The target is a UrcA family protein from Sphingomonas.

Target sequence: MLLMLQSAPPAPPPEEEILVLSRKMRLIEVDIKAPRRRGKLVLERCRVTNPTGRPELDAIPCEAARACMLDNPATRKQLSQCVEDKAQVRLDAVVAAWRTAA

Starting binder sequence: NASLRSKRRALRLLEEYAERFRRLLREARRGGVSLSEVAEFLDGIFDGFFRFRIRFDDDDDDDDEEALLREMRAILEKADDEYEDFLRSNR

This is the structural model for those sequences.
């Protein structure tokens, strides 16, 4: 199958780069458009504006936002807190996986 | 306004912690502090003052808050740059 011929996953970065990328990830900016429609927040757009260059990191904030929407957050503040929490968990998991593979 | 005052206080604390970080780097260059102590201090600053910056396009355009967050980010970026310079010079 053509899908079975995907590129090998990129090598984990060296430890020094992991530290730099982790700090860059905490400085990442996420633009979210989440208007209220029929009394519920709707996630219309999520975009990372200053990506790190690592897809596995750059996908984290918007994956977290989509996951948070499953809990039907009542306010944008609740959504923001949920995204921060879930993004941190996902970041920690990526870093741990990198360190295990090294 | 209360959120803005809170963020201004956080900015002043961050500036103070960034200054302490620079002093810690000077001590580390003289061998008085380990590399892990320096890294842990910097990580603590990032963890305590900034996580992810989330903007909502359709309802948040407080220019004063935006300017404060940009200023805090610049301080963090500068501290990170200083750490990288330290790592290069400590080889």
């Amino acid at each position: 199958m053509l899908l079975m011929l995907q590129s090998a996953p990129p090598a984990p970065p060296p430890e020094e780069e992991i530290l730099v990328l982790s700090r860059k990830m905490r400085l990442i900016e996420v633009d979210i458009k989440a208007p209220r429609r029929r009394g519920k927040l709707v996630l219309e757009r999520c975009r990372v504006t200053n990506p790190t260059g690592r897809p596995e990191l750059d996908a984290i904030p918007c994956e977290a936002a989509r996951a948070c929407m499953l809990d039907n957050p009542a306010t944008r503040k609740q959504l923001s807190q949920c995204v921060e929490d879930k993004a941190q968990v996902r970041l920690d998991a990526v870093v741990a996986a990198w360190r295990t593979a090294a | 306004n209360a959120s803005l005052r809170s963020k201004r206080r956080a900015l002043r604390l961050l500036e103070e912690y960034a200054e302490r970080f620079r002093r810690l780097l000077r001590e580390a260059r003289r061998g008085g502090v380990s590399l892990s102590e320096v890294a842990e201090f910097l990580d603590g600053i990032f963890d305590g003052f900034f996580r992810f910056r989330i903007r909502f396009d359709d309802d948040d355009d407080d220019d004063d808050e935006e300017a404060l967050l940009r200023e805090m980010r610049a301080i963090l970026e500068k501290a990170d740059d200083e750490y990288e310079d330290f790592l290069r010079s400590n080889r």

Nothing here was measured: all structures and effects on binding are computed predictions.

## Variant 1: A28G and A39N

What happens when the binder takes A28G in helix 1 and A39N in helix 2?

Prediction: The variant is a better predicted binder, and both edits enter the template, the best design so far. Neither alanine has a lasting contact with the target, nor does G28. N39, however, lies against target L19 and hydrogen-bonds to target R23, while binder R53 loses its salt bridge to target E29. The new amide is the likelier source of the gain, though it is not tested alone.

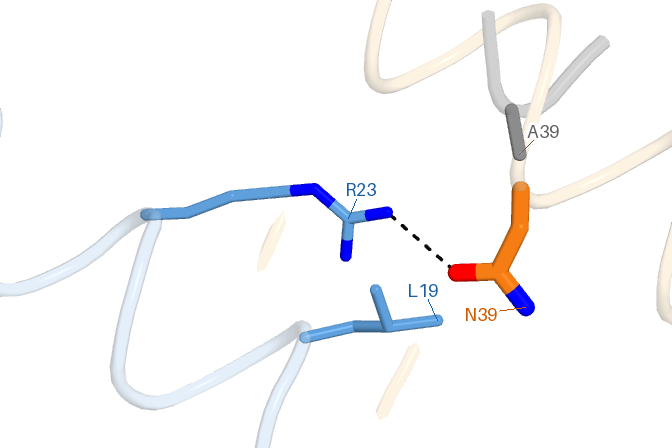
A39N beside target L19 and R23, with the old side chain in gray, the new one in orange and target residues in blue. Each close-up shows one of several predicted models, with close polar atoms joined by dashes; the text goes by what most predictions agree on, which may be fewer bonds.

## Variant 2: I54D

How does the binder's strand respond to I54D?

Prediction: Binding is predicted to weaken, so I54 stays. The isoleucine rests against target I32, S80 and V83, and with aspartate the complex cannot be modelled reliably. Burying a charge in this largely nonpolar patch probably costs too much.

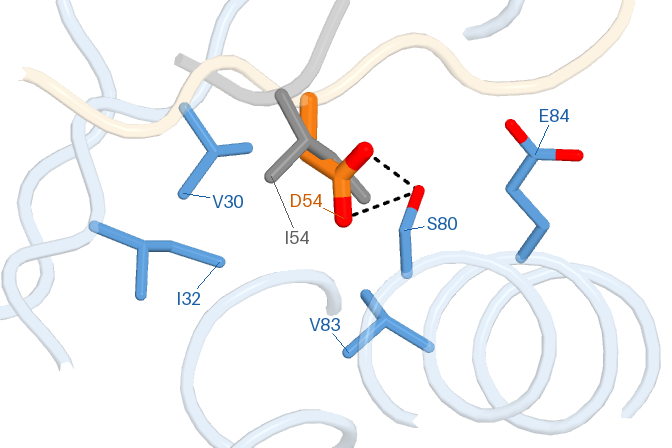
I54D with target V30, I32, S80, V83 and E84.

## Variant 3: F49Q and R53Q

What do F49Q and R53Q do in binder helix 3?

Prediction: This variant is expected to be a much weaker binder and is dropped. In the template, F49 only grazes target R26, while R53 lies along target E29 and forms backbone hydrogen bonds with target I28 and V30. The variant has no dependable placement. Glutamine could make the same backbone bonds, so the contacts do not explain a loss this large.

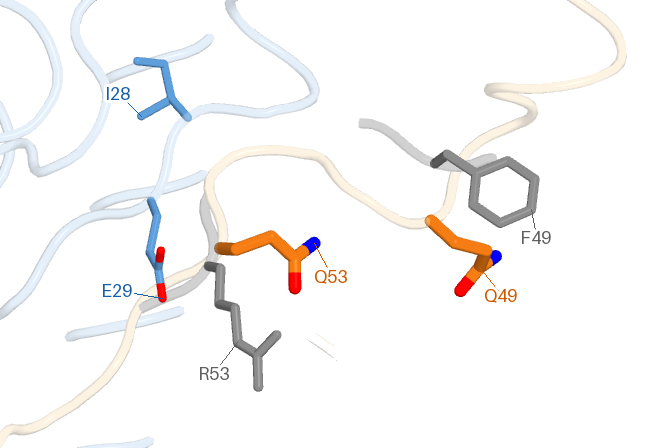
R53Q and F49Q near target I28 and E29.

## Variant 4: F46E and E84M

Suppose the binder takes F46E in helix 2 and E84M in helix 4. What follows?

Prediction: The pair is predicted to diminish binding and is set aside. F46 covers target R23, R26 and L27, and binder E84 touches target V20 and forms a salt bridge with target K24. The variant's position is uncertain. Losing either the aromatic surface or the charge pair could be responsible.

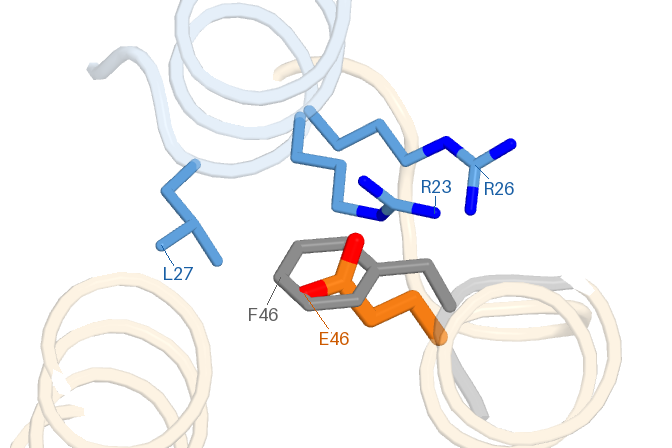
F46E with target R23, R26 and L27.

## Variant 5: D43N

Does the charge removed by D43N, in binder helix 2, matter?

Prediction: Predicted binding is about the same, and the template keeps D43. The salt bridge to target R23 becomes a hydrogen bond, suggesting that a neutral partner suffices. Elsewhere, binder F46 loses target R26, while binder F50, F52 and I54 pick up target L27, Q88 and V30, respectively.

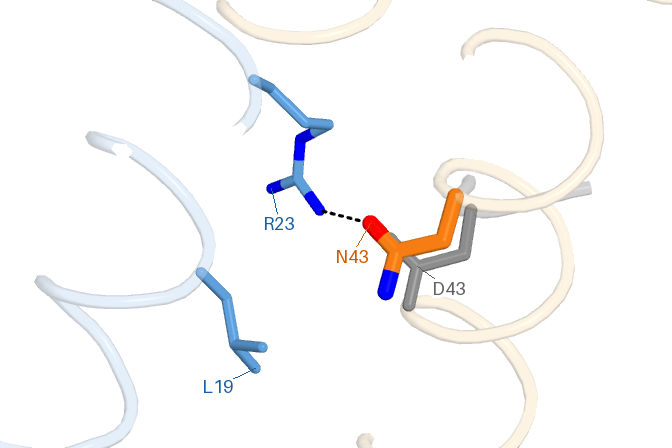
D43N near target L19 and R23.

## Variant 6: R73N and Y83H

How does the binder fare with R73N and Y83H in helix 4?

Prediction: It is predicted to bind worse, and neither edit is kept. R73 leans on target L27, and Y83 on target V20. Both replacements are smaller and may cover these nonpolar residues less well, but the modelled arrangement is too uncertain to confirm that.

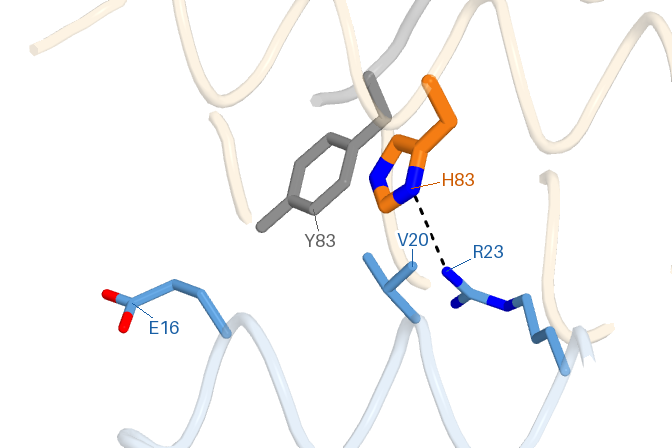
Y83H with target E16, V20 and R23.

## Variant 7: R53M

What does R53M do at the end of binder helix 3?

Prediction: Expected binding hardly changes, so the template stands. Like arginine, methionine lies along target E29 and keeps the backbone hydrogen bonds to target I28 and V30, so the positive charge seems dispensable. Binder D57 also comes close to the like-charged target D31.

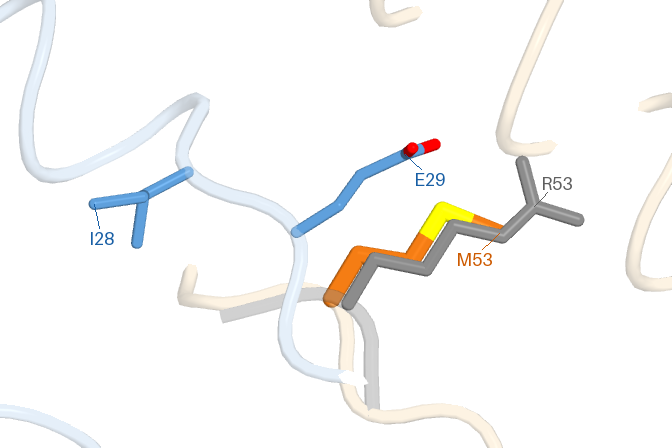
R53M beside target I28 and E29.

## Variant 8: F50Y and L76Y

What comes of F50Y in binder helix 3 together with L76Y in helix 4?

Prediction: The result is a poorer predicted binder and is discarded. F50 sits against target R26, Q88 and L91, and L76 against target L27. Neither tyrosine can be placed with confidence. The added hydroxyl at 50 or the added bulk at 76 may fit badly.

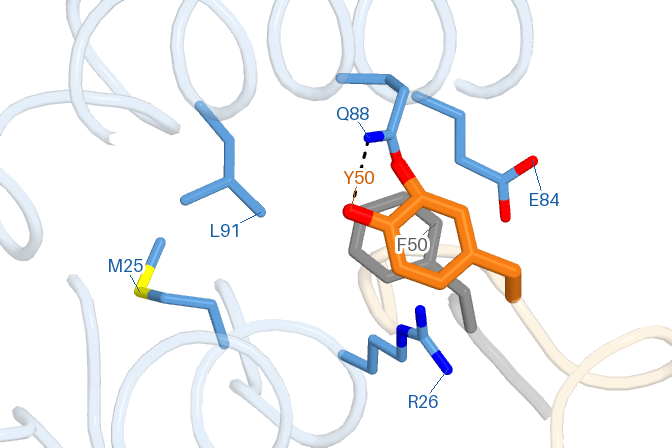
F50Y among target M25, R26, E84, Q88 and L91.

## Variant 9: R70Y

Does R70Y in binder helix 4 make a difference?

Prediction: Binding is predicted to stay much as it is, and R70 remains. Neither side chain engages the target consistently, which fits the outcome, although binder R55 gains a contact with target E29.

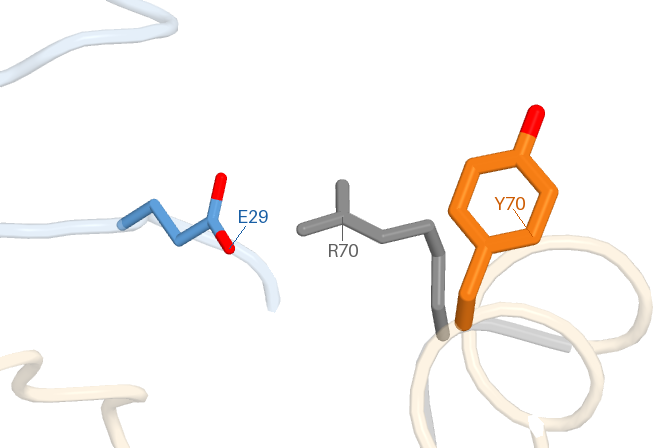
R70Y near target E29.

## Variant 10: D80N

What is the effect of D80N in binder helix 4?

Prediction: This edit is predicted to boost binding greatly and joins the template. D80 touches target V20 and R23 and forms a salt bridge with the arginine. N80 gives up the bridge, still touches both, and hydrogen-bonds to the backbone of target V20. An amide can donate a hydrogen bond where a carboxylate cannot, and it is easier to bury beside valine, which may explain the gain. It comes even though binder N39 loses target L19 and binder D57 nears target D31.

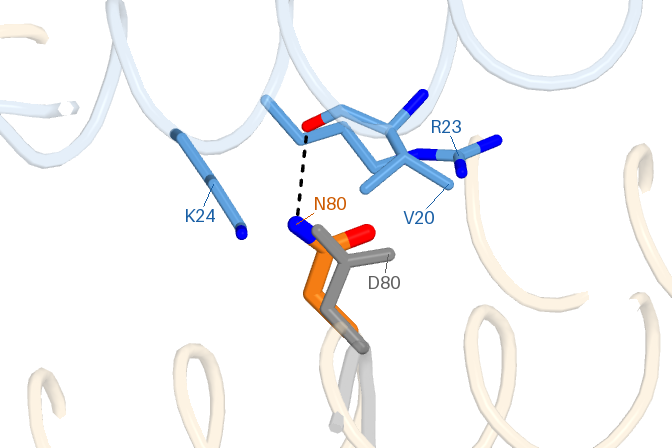
D80N with target V20, R23 and K24.

## Variant 11: D43N and R53M

What do D43N and R53M do together, now that the binder carries N80?

Prediction: They are predicted to strengthen binding, and both are carried forward. N43 trades its salt bridge to target R23 for a hydrogen bond. M53 gives up the salt bridge R53 makes with target E29 in this template, but keeps touching that residue and bonding to the backbone of target V30.

Binder R70 now pairs with target E29, binder N39 regains target L19, and binder D57 moves off target D31, though binder F52 loses target I28. Each edit alone was neutral on the earlier template, so the gain may depend on their combination, on N80, or on both.

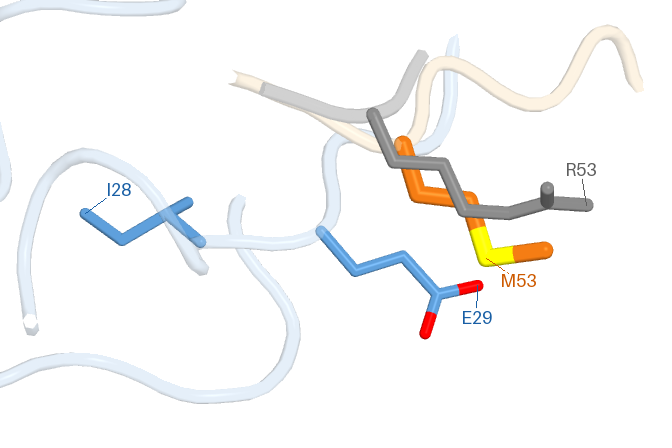
R53M beside target I28 and E29.

## Variant 12: M53T and L76Y

How do M53T in binder helix 3 and L76Y in helix 4 play out?

Prediction: The variant is predicted to bind far worse, and the template is unchanged. T53 keeps methionine's contacts and adds a backbone bond to target I28, and Y76 still meets target L27. Binder R73 gains a salt bridge to target E29, but binder N39 loses target L19, binder R55 loses target E29, and binder R51 loses its bridge to target E84. These shifts do not readily explain so large a drop. L76Y appears in both this variant and variant 8, making it a suspect, but never alone.

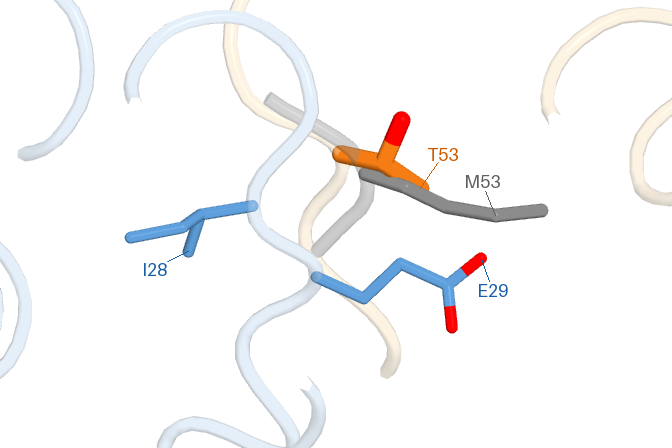
M53T with target I28 and E29.

## Variant 13: E66R

What about a charge reversal, E66R, in binder helix 4?

Prediction: Predicted binding is essentially unchanged, and the edit is not adopted. Neither residue holds a contact with the target, so this charge probably matters little to the interface.

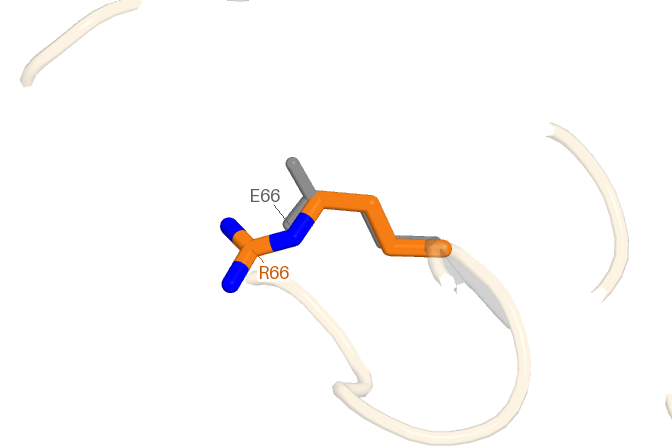
E66R, with no target residue close enough to be drawn.

## Variant 14: F46A and F52M

What happens with F46A in binder helix 2 and F52M in helix 3?

Prediction: A weaker binder is expected, so both phenylalanines stay. F46 touches target R23 and L27 and hydrogen-bonds through its backbone to target R26, whereas A46 only brushes the arginines. M52 keeps target A87, exchanges target M25 and E84 for P61, and forms a backbone bond with target R26. Binder M53 adds one with target I28. These bonds apparently do not offset the lost aromatic surface, though which ring matters more is unresolved.

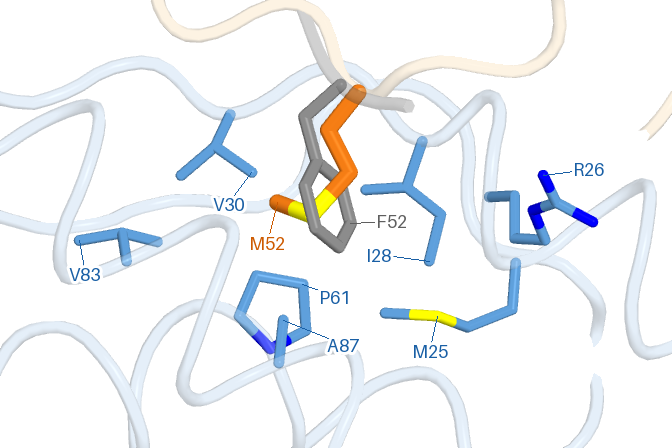
F52M among target M25, R26, I28, V30, P61, V83 and A87.

## Variant 15: R51K and D57Q

How does the binder take R51K in helix 3 and D57Q in the loop after its strand?

Prediction: Expected binding is about level, and neither edit is retained. K51 loses the contact and salt bridge that R51 makes with target E84. Q57 keeps the backbone bond to target I32 and the contact with target K33, while the salt bridge to target R45 becomes a hydrogen bond. Neither bridge looks essential, unless the edits offset each other.

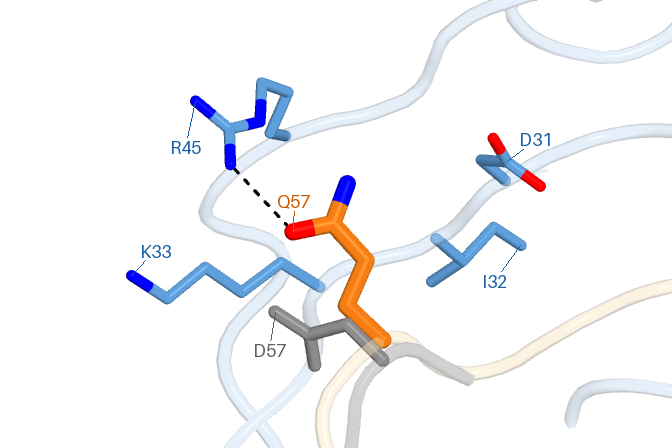
D57Q with target D31, I32, K33 and R45.

## Variant 16: Y17S

What does Y17S do in binder helix 1?

Prediction: The variant is expected to be a stronger binder and becomes the template. Neither residue at 17 stays in touch with the target, so the effect is presumably indirect, perhaps through repacking within the binder. Binder F49 gains target L27, and binder F50 gains target M25 and V30. Meanwhile, binder F52 loses target M25 and E84, and binder D47 loses its salt bridge to target R26.

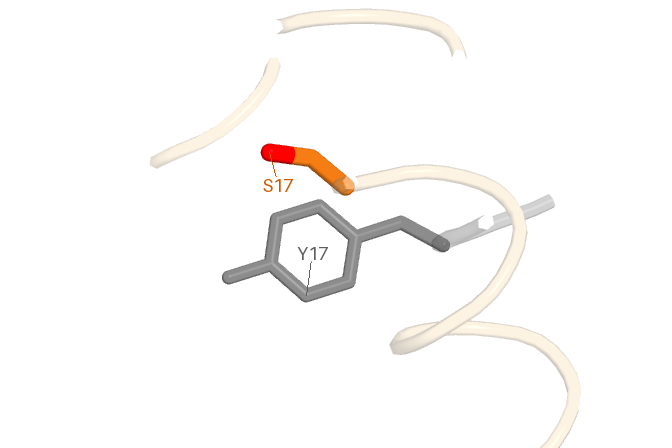
Y17S, with no target residue near enough to be shown.

## What the target wants

The best design carries Y17S, A28G, A39N, D43N, R53M and D80N. It is a far better predicted binder than the starting design, and its interface is modelled with confidence.

Final binder sequence: NASLRSKRRALRLLEESAERFRRLLREGRRGGVSLSEVNEFLNGIFDGFFRFMIRFDDDDDDDDEEALLREMRAILEKANDEYEDFLRSNR

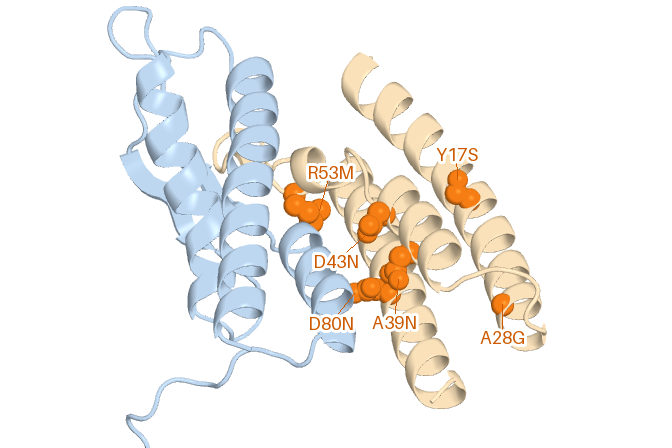
The whole final complex, with the target in pale blue, the binder in pale orange and side chains that differ from the start as orange spheres.

Around target R23, the predictions favor neutral amides at binder positions 39, 43 and 80, all of which hydrogen-bond to it in the final design. The evidence is strongest for N80, which also bonds to the backbone of target V20.

They also favor keeping large nonpolar side chains: binder F46, F49 and L76 around target L27, binder F50 against target M25, R26 and V30, and binder Y83 against target V20. Most of this evidence comes from paired edits, so individual contributions are uncertain.

Binder positions 53, 55 and 57 hydrogen-bond through their backbones to target V30 and I32. Here the predictions favor a long side chain such as methionine at 53 and a nonpolar I54, with binder F56 resting against target I32, A34 and L79.

The edits to avoid, by these predictions, are a negative charge at binder position 54 and the combinations that strip the ring from 46, put tyrosine at 76, shorten 73 and 83, or place glutamine at 49 and 53. Salt bridges often prove replaceable, and the predictions favor close nonpolar fit and well-placed hydrogen bonds over pairing every charge.